The target was a B box-type domain-containing protein from Thermoprotei.

Target sequence: MGKKNAKCEICEELEAVHICKICGRCVCSEHFNAKRRICVVCEESLCEICRKYLAIGSCTKCGRIVCEKCSRQLDPVRLVCILCYGK

Starting nanobody sequence: EVQLVESGGGVVQPGRSLRLSCAASGFLSRIYRMHWVRQAPGKGLEWIGNILGKRYIKYNPSLKSLVTISRDDSTNTLYLQMNSLRAEDTAIYYCARSTSNYDSDYGYYTLDSWGKGTLVTVSS

Predicted structure:
Amino acid sequence: MGKKNAKCEICEELEAVHICKICGRCVCSEHFNAKRRICVVCEESLCEICRKYLAIGSCTKCGRIVCEKCSRQLDPVRLVCILCYGK
Amino acid sequence: EVQLVESGGGVVQPGRSLRLSCAASGFLSRIYRMHWVRQAPGKGLEWIGNILGKRYIKYNPSLKSLVTISRDDSTNTLYLQMNSLRAEDTAIYYCARSTSNYDSDYGYYTLDSWGKGTLVTVSS
């Protein structure tokens, strides 16, 4: 029995040849950012302020998706980013 | 705490359209592959499709012409648009989240979080 080829966890069409360092998905080259070593889903979901951590939600004032460090919880359901907080 | 709440079900006449919603809380849904699944009375589960991120969408080939899946990131809400509804579309409709890994050996997802479902009844 030969090793089975895993399909990309994003497109499910091409052979998976990379592993995303954030989420662990096995992905094809077309859905992988080699410079950052992350998949395109994680890249598109990075905090729009720091570009370093995954977003946890969107700013209720400006709509930026932001991580925990770049946001403040206003109440149980609303976030505001540090750029909009106090302004 | 992860929570999925479906809404928008009800009684609808054949040939009409209906949009279902799935409000997600406790996680950012665009990071996960999110699924719509239905169960008709007395039948097993039928996979409708899924969405990953903004644009990676897959459909059950038998339903592809009748349904559209989308997501609104500002409200963390998924949608299922159904058109030209028929009596056989009567079912409980669920949204579900899969884990991060696709099981390539068996061609399925593990669905770890489910909503309670919303009932759609197609009748005259």

Every structure described here was predicted, and every effect came from comparing modelled interfaces rather than from measurement.

The first variant carried Y106G in the binder's CDR3, where the tyrosine had no consistent contact with the target. Predicted affinity increased, and this became the working design. Glycine made no stable contact either, so the contacts did not explain the gain; the loop may have settled more easily without the ring.

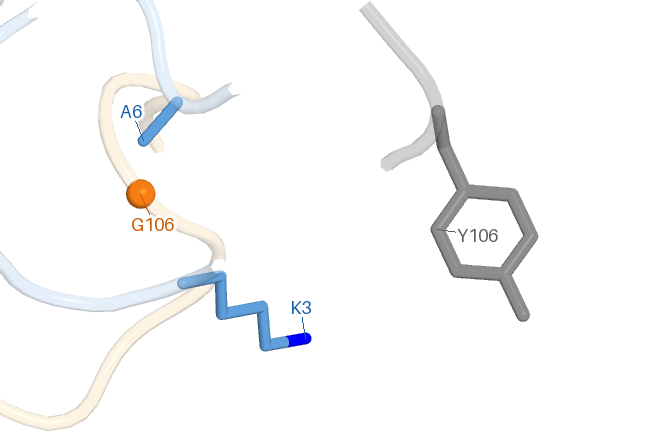
Y106G near target K3 and A6, with the old binder laid onto the new pose, the old side chain in gray, the new residue in orange and target residues in blue. In every panel, a dashed line is a polar contact in that particular model; the text follows the consensus of the predictions, so the two can differ.

In CDR1, I31L replaced an isoleucine that rested against target S45 and L54 and made a backbone hydrogen bond to target R25. The modelled interface improved, and the substitution was kept. Leucine retained the same partners, although a salt bridge between binder K58 and target E12 was lost. Because leucine branches farther from the backbone, it may have fitted this patch more comfortably.

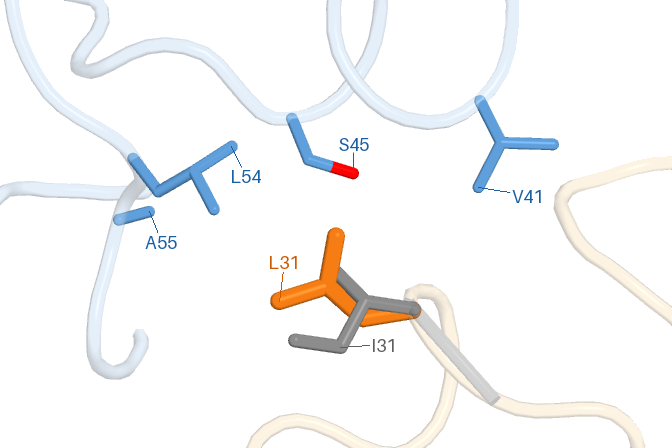
I31L beside target V41, S45, L54 and A55.

G107Y put an aromatic ring on a CDR3 glycine that had no lasting target contact. Computed binding went down, so the glycine stayed. The tyrosine lay against target E9, and binder K54 gained contact with target E44. Those additions perhaps failed to repay the cost of restricting a flexible point in the loop.

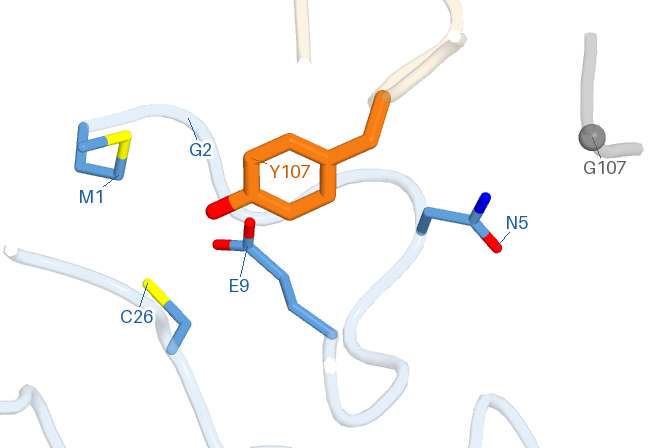
G107Y near target N5, E9 and C26, with the old binder laid onto the new pose.

L31Y exchanged the CDR1 leucine lying against target S45 and L54 for tyrosine. The predicted effect was strongly negative. No reliable binding pose emerged, leaving no new contacts to interpret, but the rigid ring was plausibly too large for the space leucine occupied.

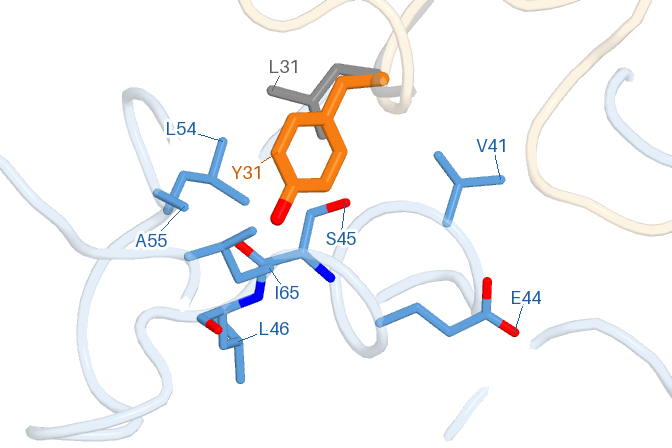
L31Y laid onto the earlier pose, among target V41, S45, L54, A55 and I65.

R33M changed a CDR1 arginine that hydrogen-bonded to the backbone of target E9 and I10 and formed a salt bridge with target E12. Predicted affinity decreased sharply, and the binder could not be placed with confidence. Methionine is long and flexible but has neither the charge nor the hydrogen-bond donors of arginine, which this acidic loop probably favored.

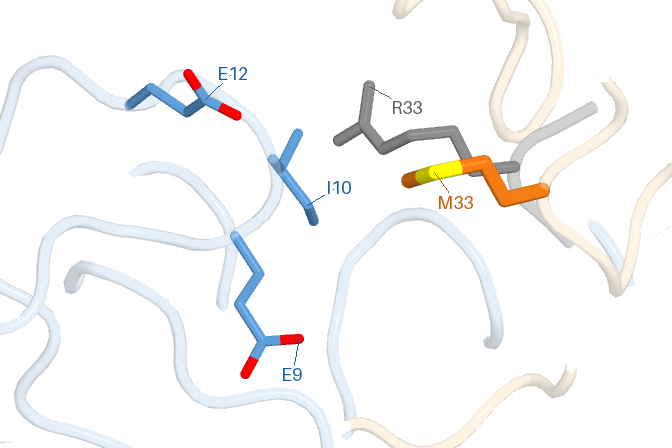
R33M beside target E9, I10 and E12.

With L31H, histidine took the place of the leucine touching target S45 and L54. The modelled interface deteriorated greatly. The pose was uncertain, so I could only infer that a polar ring, even one smaller than tyrosine's, was a poor substitute for an aliphatic side chain here.

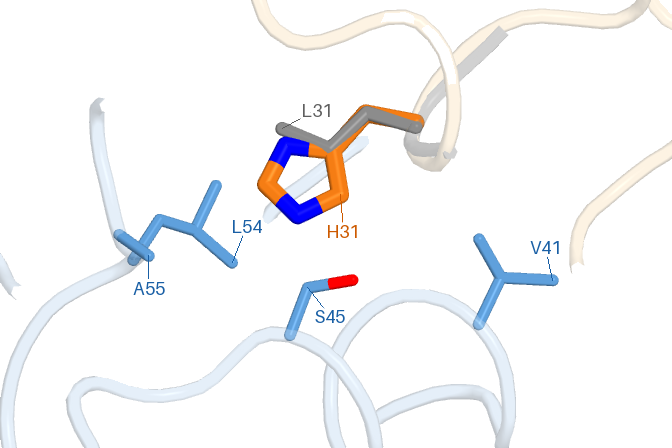
L31H laid onto the earlier pose, near target V41, S45, L54 and A55.

In CDR2, K54A shortened a lysine that only grazed target E44. Computed binding was essentially unchanged, and the working design kept its lysine. Alanine brushed the same glutamate, suggesting that the positive charge had contributed little despite its acidic neighbor.

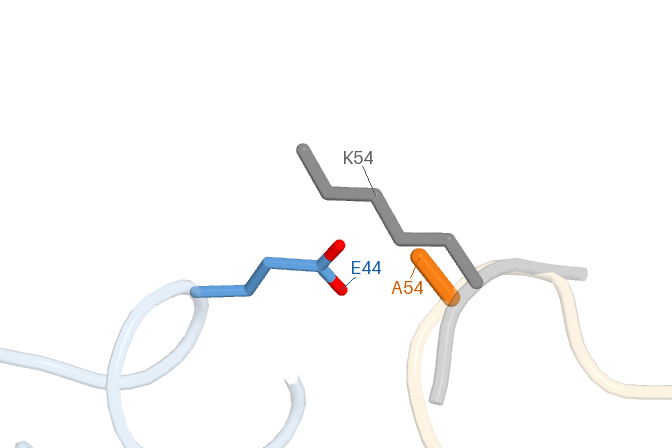
K54A beside target E44.

L111F enlarged a CDR3 leucine that had no regular partner on the target. The substitution was computed to be favorable and joined the working design. Phenylalanine had no such partner either, but contacts appeared elsewhere: binder K54 with target E44, binder S100 with target E9, and binder Y102 with target A6. The ring may have acted indirectly, supporting CDR3 in a shape that met the target better.

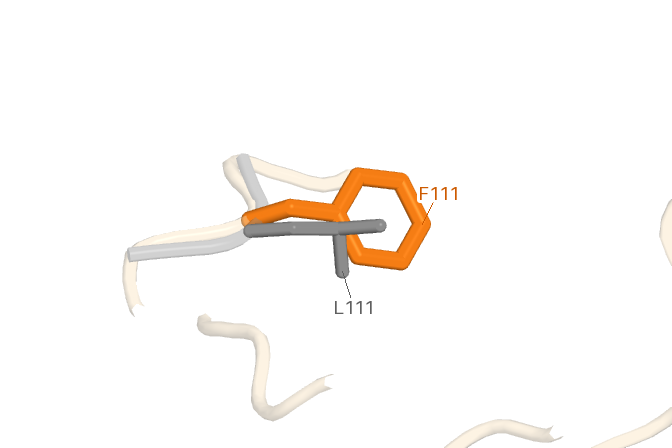
L111F, with no target residue close enough to be drawn.

L31K introduced a charge where the binder's leucine met target S45 and L54. Computed binding went down steeply, and the complex had no dependable pose. Lysine's charged tip was probably costly to shield from water against this partly nonpolar patch.

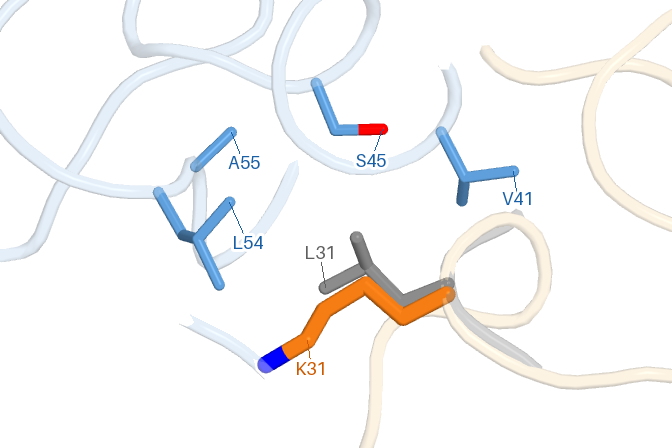
L31K laid onto the earlier pose, near target V41, S45, L54 and A55.

L31V trimmed the same leucine, still seated on target S45 and L54, to a smaller hydrophobic residue. Predicted affinity decreased, and leucine was retained. Valine preserved the backbone hydrogen bond to target R25 but lost the packing against S45 and L54, while binder K58 regained its salt bridge with target E12. Valine seemed to have suitable chemistry but too little reach.

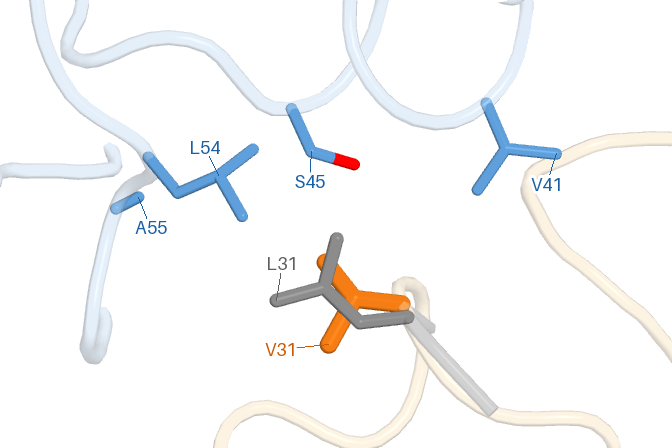
L31V beside target V41, S45, L54 and A55.

R33S placed a small polar residue where the binder's arginine bonded to the backbone of target E9 and I10 and both leaned on and paired with E12. The predicted effect was negative. Serine only skimmed target R25. Binder K58 gained packing with target C11 but lost its salt bridge to E13, and CDR3 lost packing with target E9 and A6. Both replacements at position 33 pointed to a need for arginine's long, charged side chain, though the contacts did not show why serine cost less than methionine.

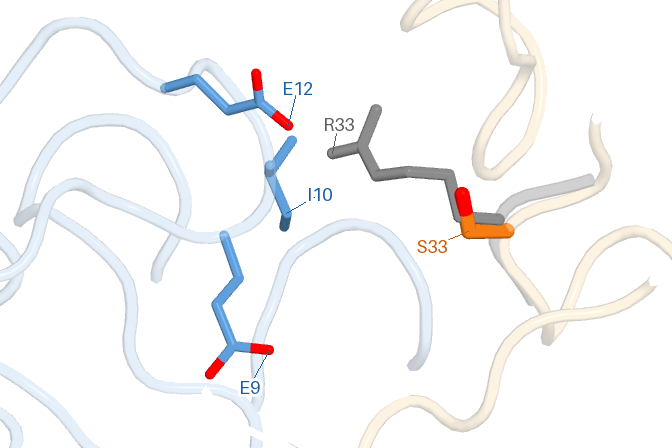
R33S beside target E9, I10 and E12.

Y32D swapped a CDR1 tyrosine in marginal contact with target R25 for aspartate. This was computed to be highly unfavorable. Aspartate found no stable partner, and the surrounding contacts shifted: binder F27 settled onto target A55, I56 and G57, while binder L28 left A55. Binder R30 also lost its hydrogen bond to target S45, and binder R33 its packing with target E12. The tyrosine had probably helped hold CDR1 in shape.

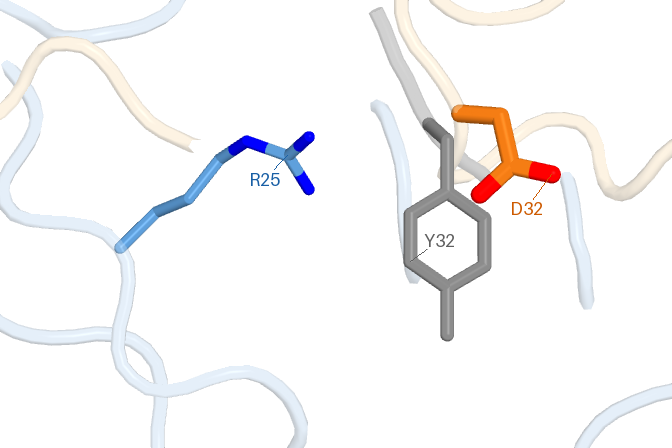
Y32D beside target R25.

Earlier in that loop, L28T replaced a leucine resting on target A55. Predicted affinity decreased by a wide margin. Threonine made no persistent contact. Binder K54 gained a backbone hydrogen bond to target E44, but hydrogen bonds from binder framework residue D73 to target S58 and from binder Y102 to target K7 disappeared, as did the contact of binder S100 with target E9. The shorter, more polar side chain may have removed an anchor that steadied the whole binder.

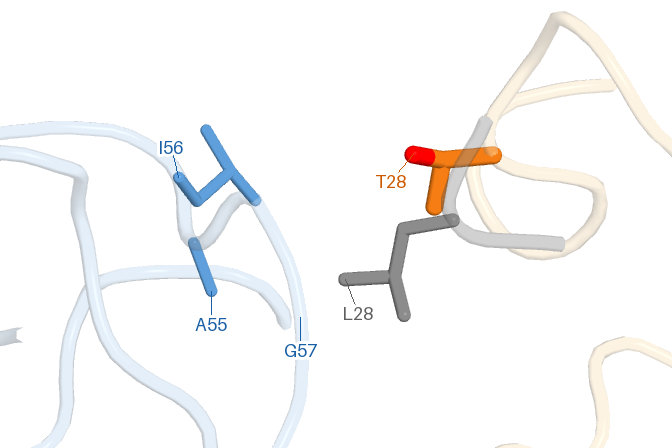
L28T beside target A55, I56 and G57.

Y109N altered a CDR3 tyrosine that lay against target E12 and hydrogen-bonded to it. The modelled interface deteriorated. Asparagine kept neither interaction, binder R33 lost its packing with E12, and binder Y102 lost its contact with target A6 and its bond to K7. Although asparagine can donate hydrogen bonds, it was probably too short to reach the glutamate.

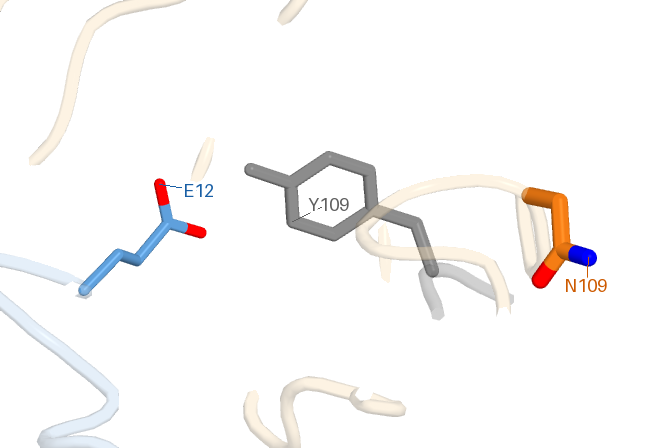
Y109N beside target E12.

In CDR2, L52M changed a leucine nestled against target I10 and V41. Computed binding went down. Methionine kept both contacts and also reached target R25, so lost partners could not account for the result. Its more flexible, unbranched chain may simply have fitted less snugly.

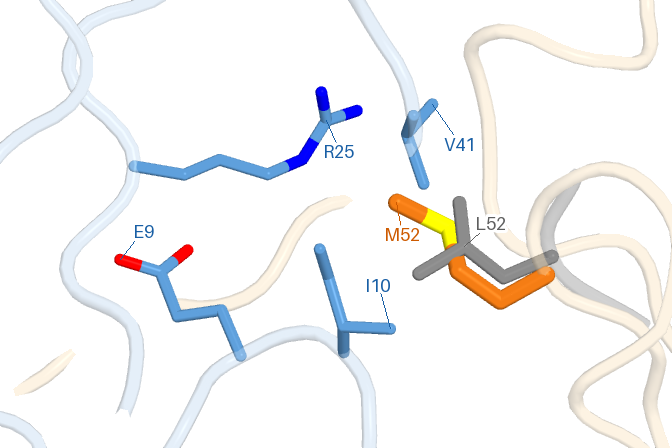
L52M among target E9, I10, R25 and V41.

Y102M replaced the CDR3 tyrosine that touched target A6 and K7 and hydrogen-bonded to the K7 backbone. The predicted effect was about neutral, and the substitution was not adopted. Methionine lay against target E9 instead, perhaps trading one modest interaction for another.

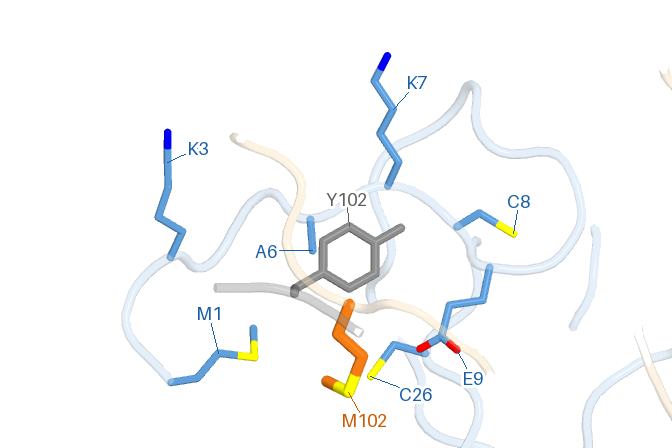
Y102M near target A6, K7, C8 and E9.

S104T added a methyl group to a CDR3 serine with no sustained target contact. Predicted affinity stayed about level, so serine remained. Threonine made glancing contact with target A6 and K7, while binder Y102 lost its packing with A6 and its bond to K7, and binder S100 left target E9. These CDR3 contacts again appeared to carry little weight by themselves.

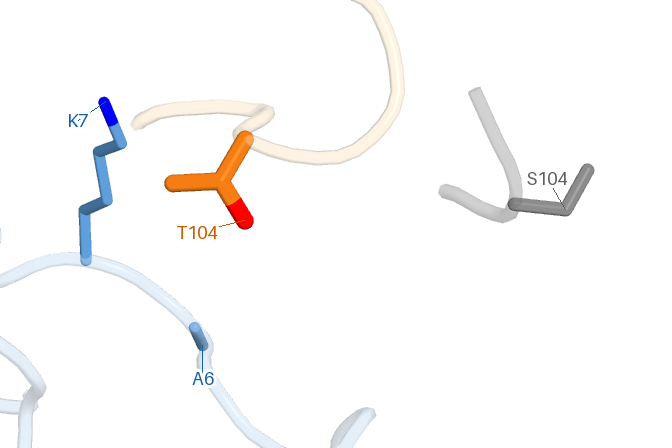
S104T near target A6 and K7, with the old binder laid onto the new pose.

The best design overall combined Y106G, I31L and L111F. Its computed binding was far better than that of the starting nanobody, and its interface was predicted with moderate confidence.

Final nanobody sequence: EVQLVESGGGVVQPGRSLRLSCAASGFLSRLYRMHWVRQAPGKGLEWIGNILGKRYIKYNPSLKSLVTISRDDSTNTLYLQMNSLRAEDTAIYYCARSTSNYDSDGGYYTFDSWGKGTLVTVSS

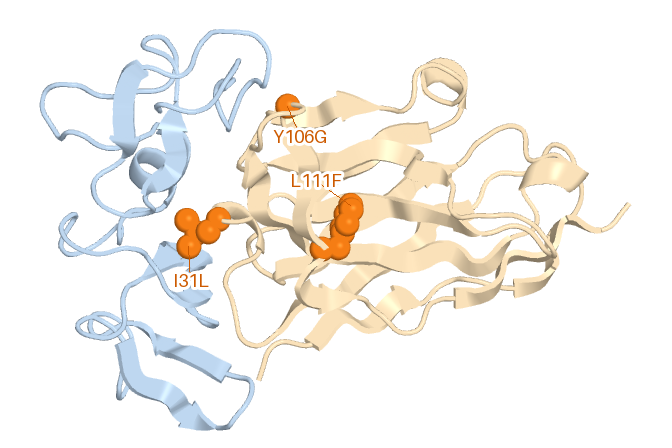
The final complex, with the target in pale blue, the binder in pale orange and the side chains that differ from the start as orange spheres.

The predictions favored a binder with leucines on the target's nonpolar patches: L28 on target A55, L31 on target S45 and L54, and L52 on target I10 and V41. At position 31, leucine outperformed isoleucine and valine, while polar rings and a positive charge were strongly disfavored. The target's acidic loop was best served by arginine at binder position 33 and tyrosine at 109, both engaging E12. Binder R30, Y56 and K58 also contributed modelled contacts, around target E44 and S45, I10 and V40, and C11 and E13 respectively, but were never varied.

Among binder residues with little direct contact, the predictions preferred aromatic side chains at 32 and 111 and glycines at 106 and 107, probably for loop shape. Positions 54, 102 and 104 tolerated the substitutions tried. The changes to avoid, on this computed evidence, were shortening the leucines or making them more polar or flexible, removing the binder's R33 or Y109, putting an acid at 32, and adding bulk at 107.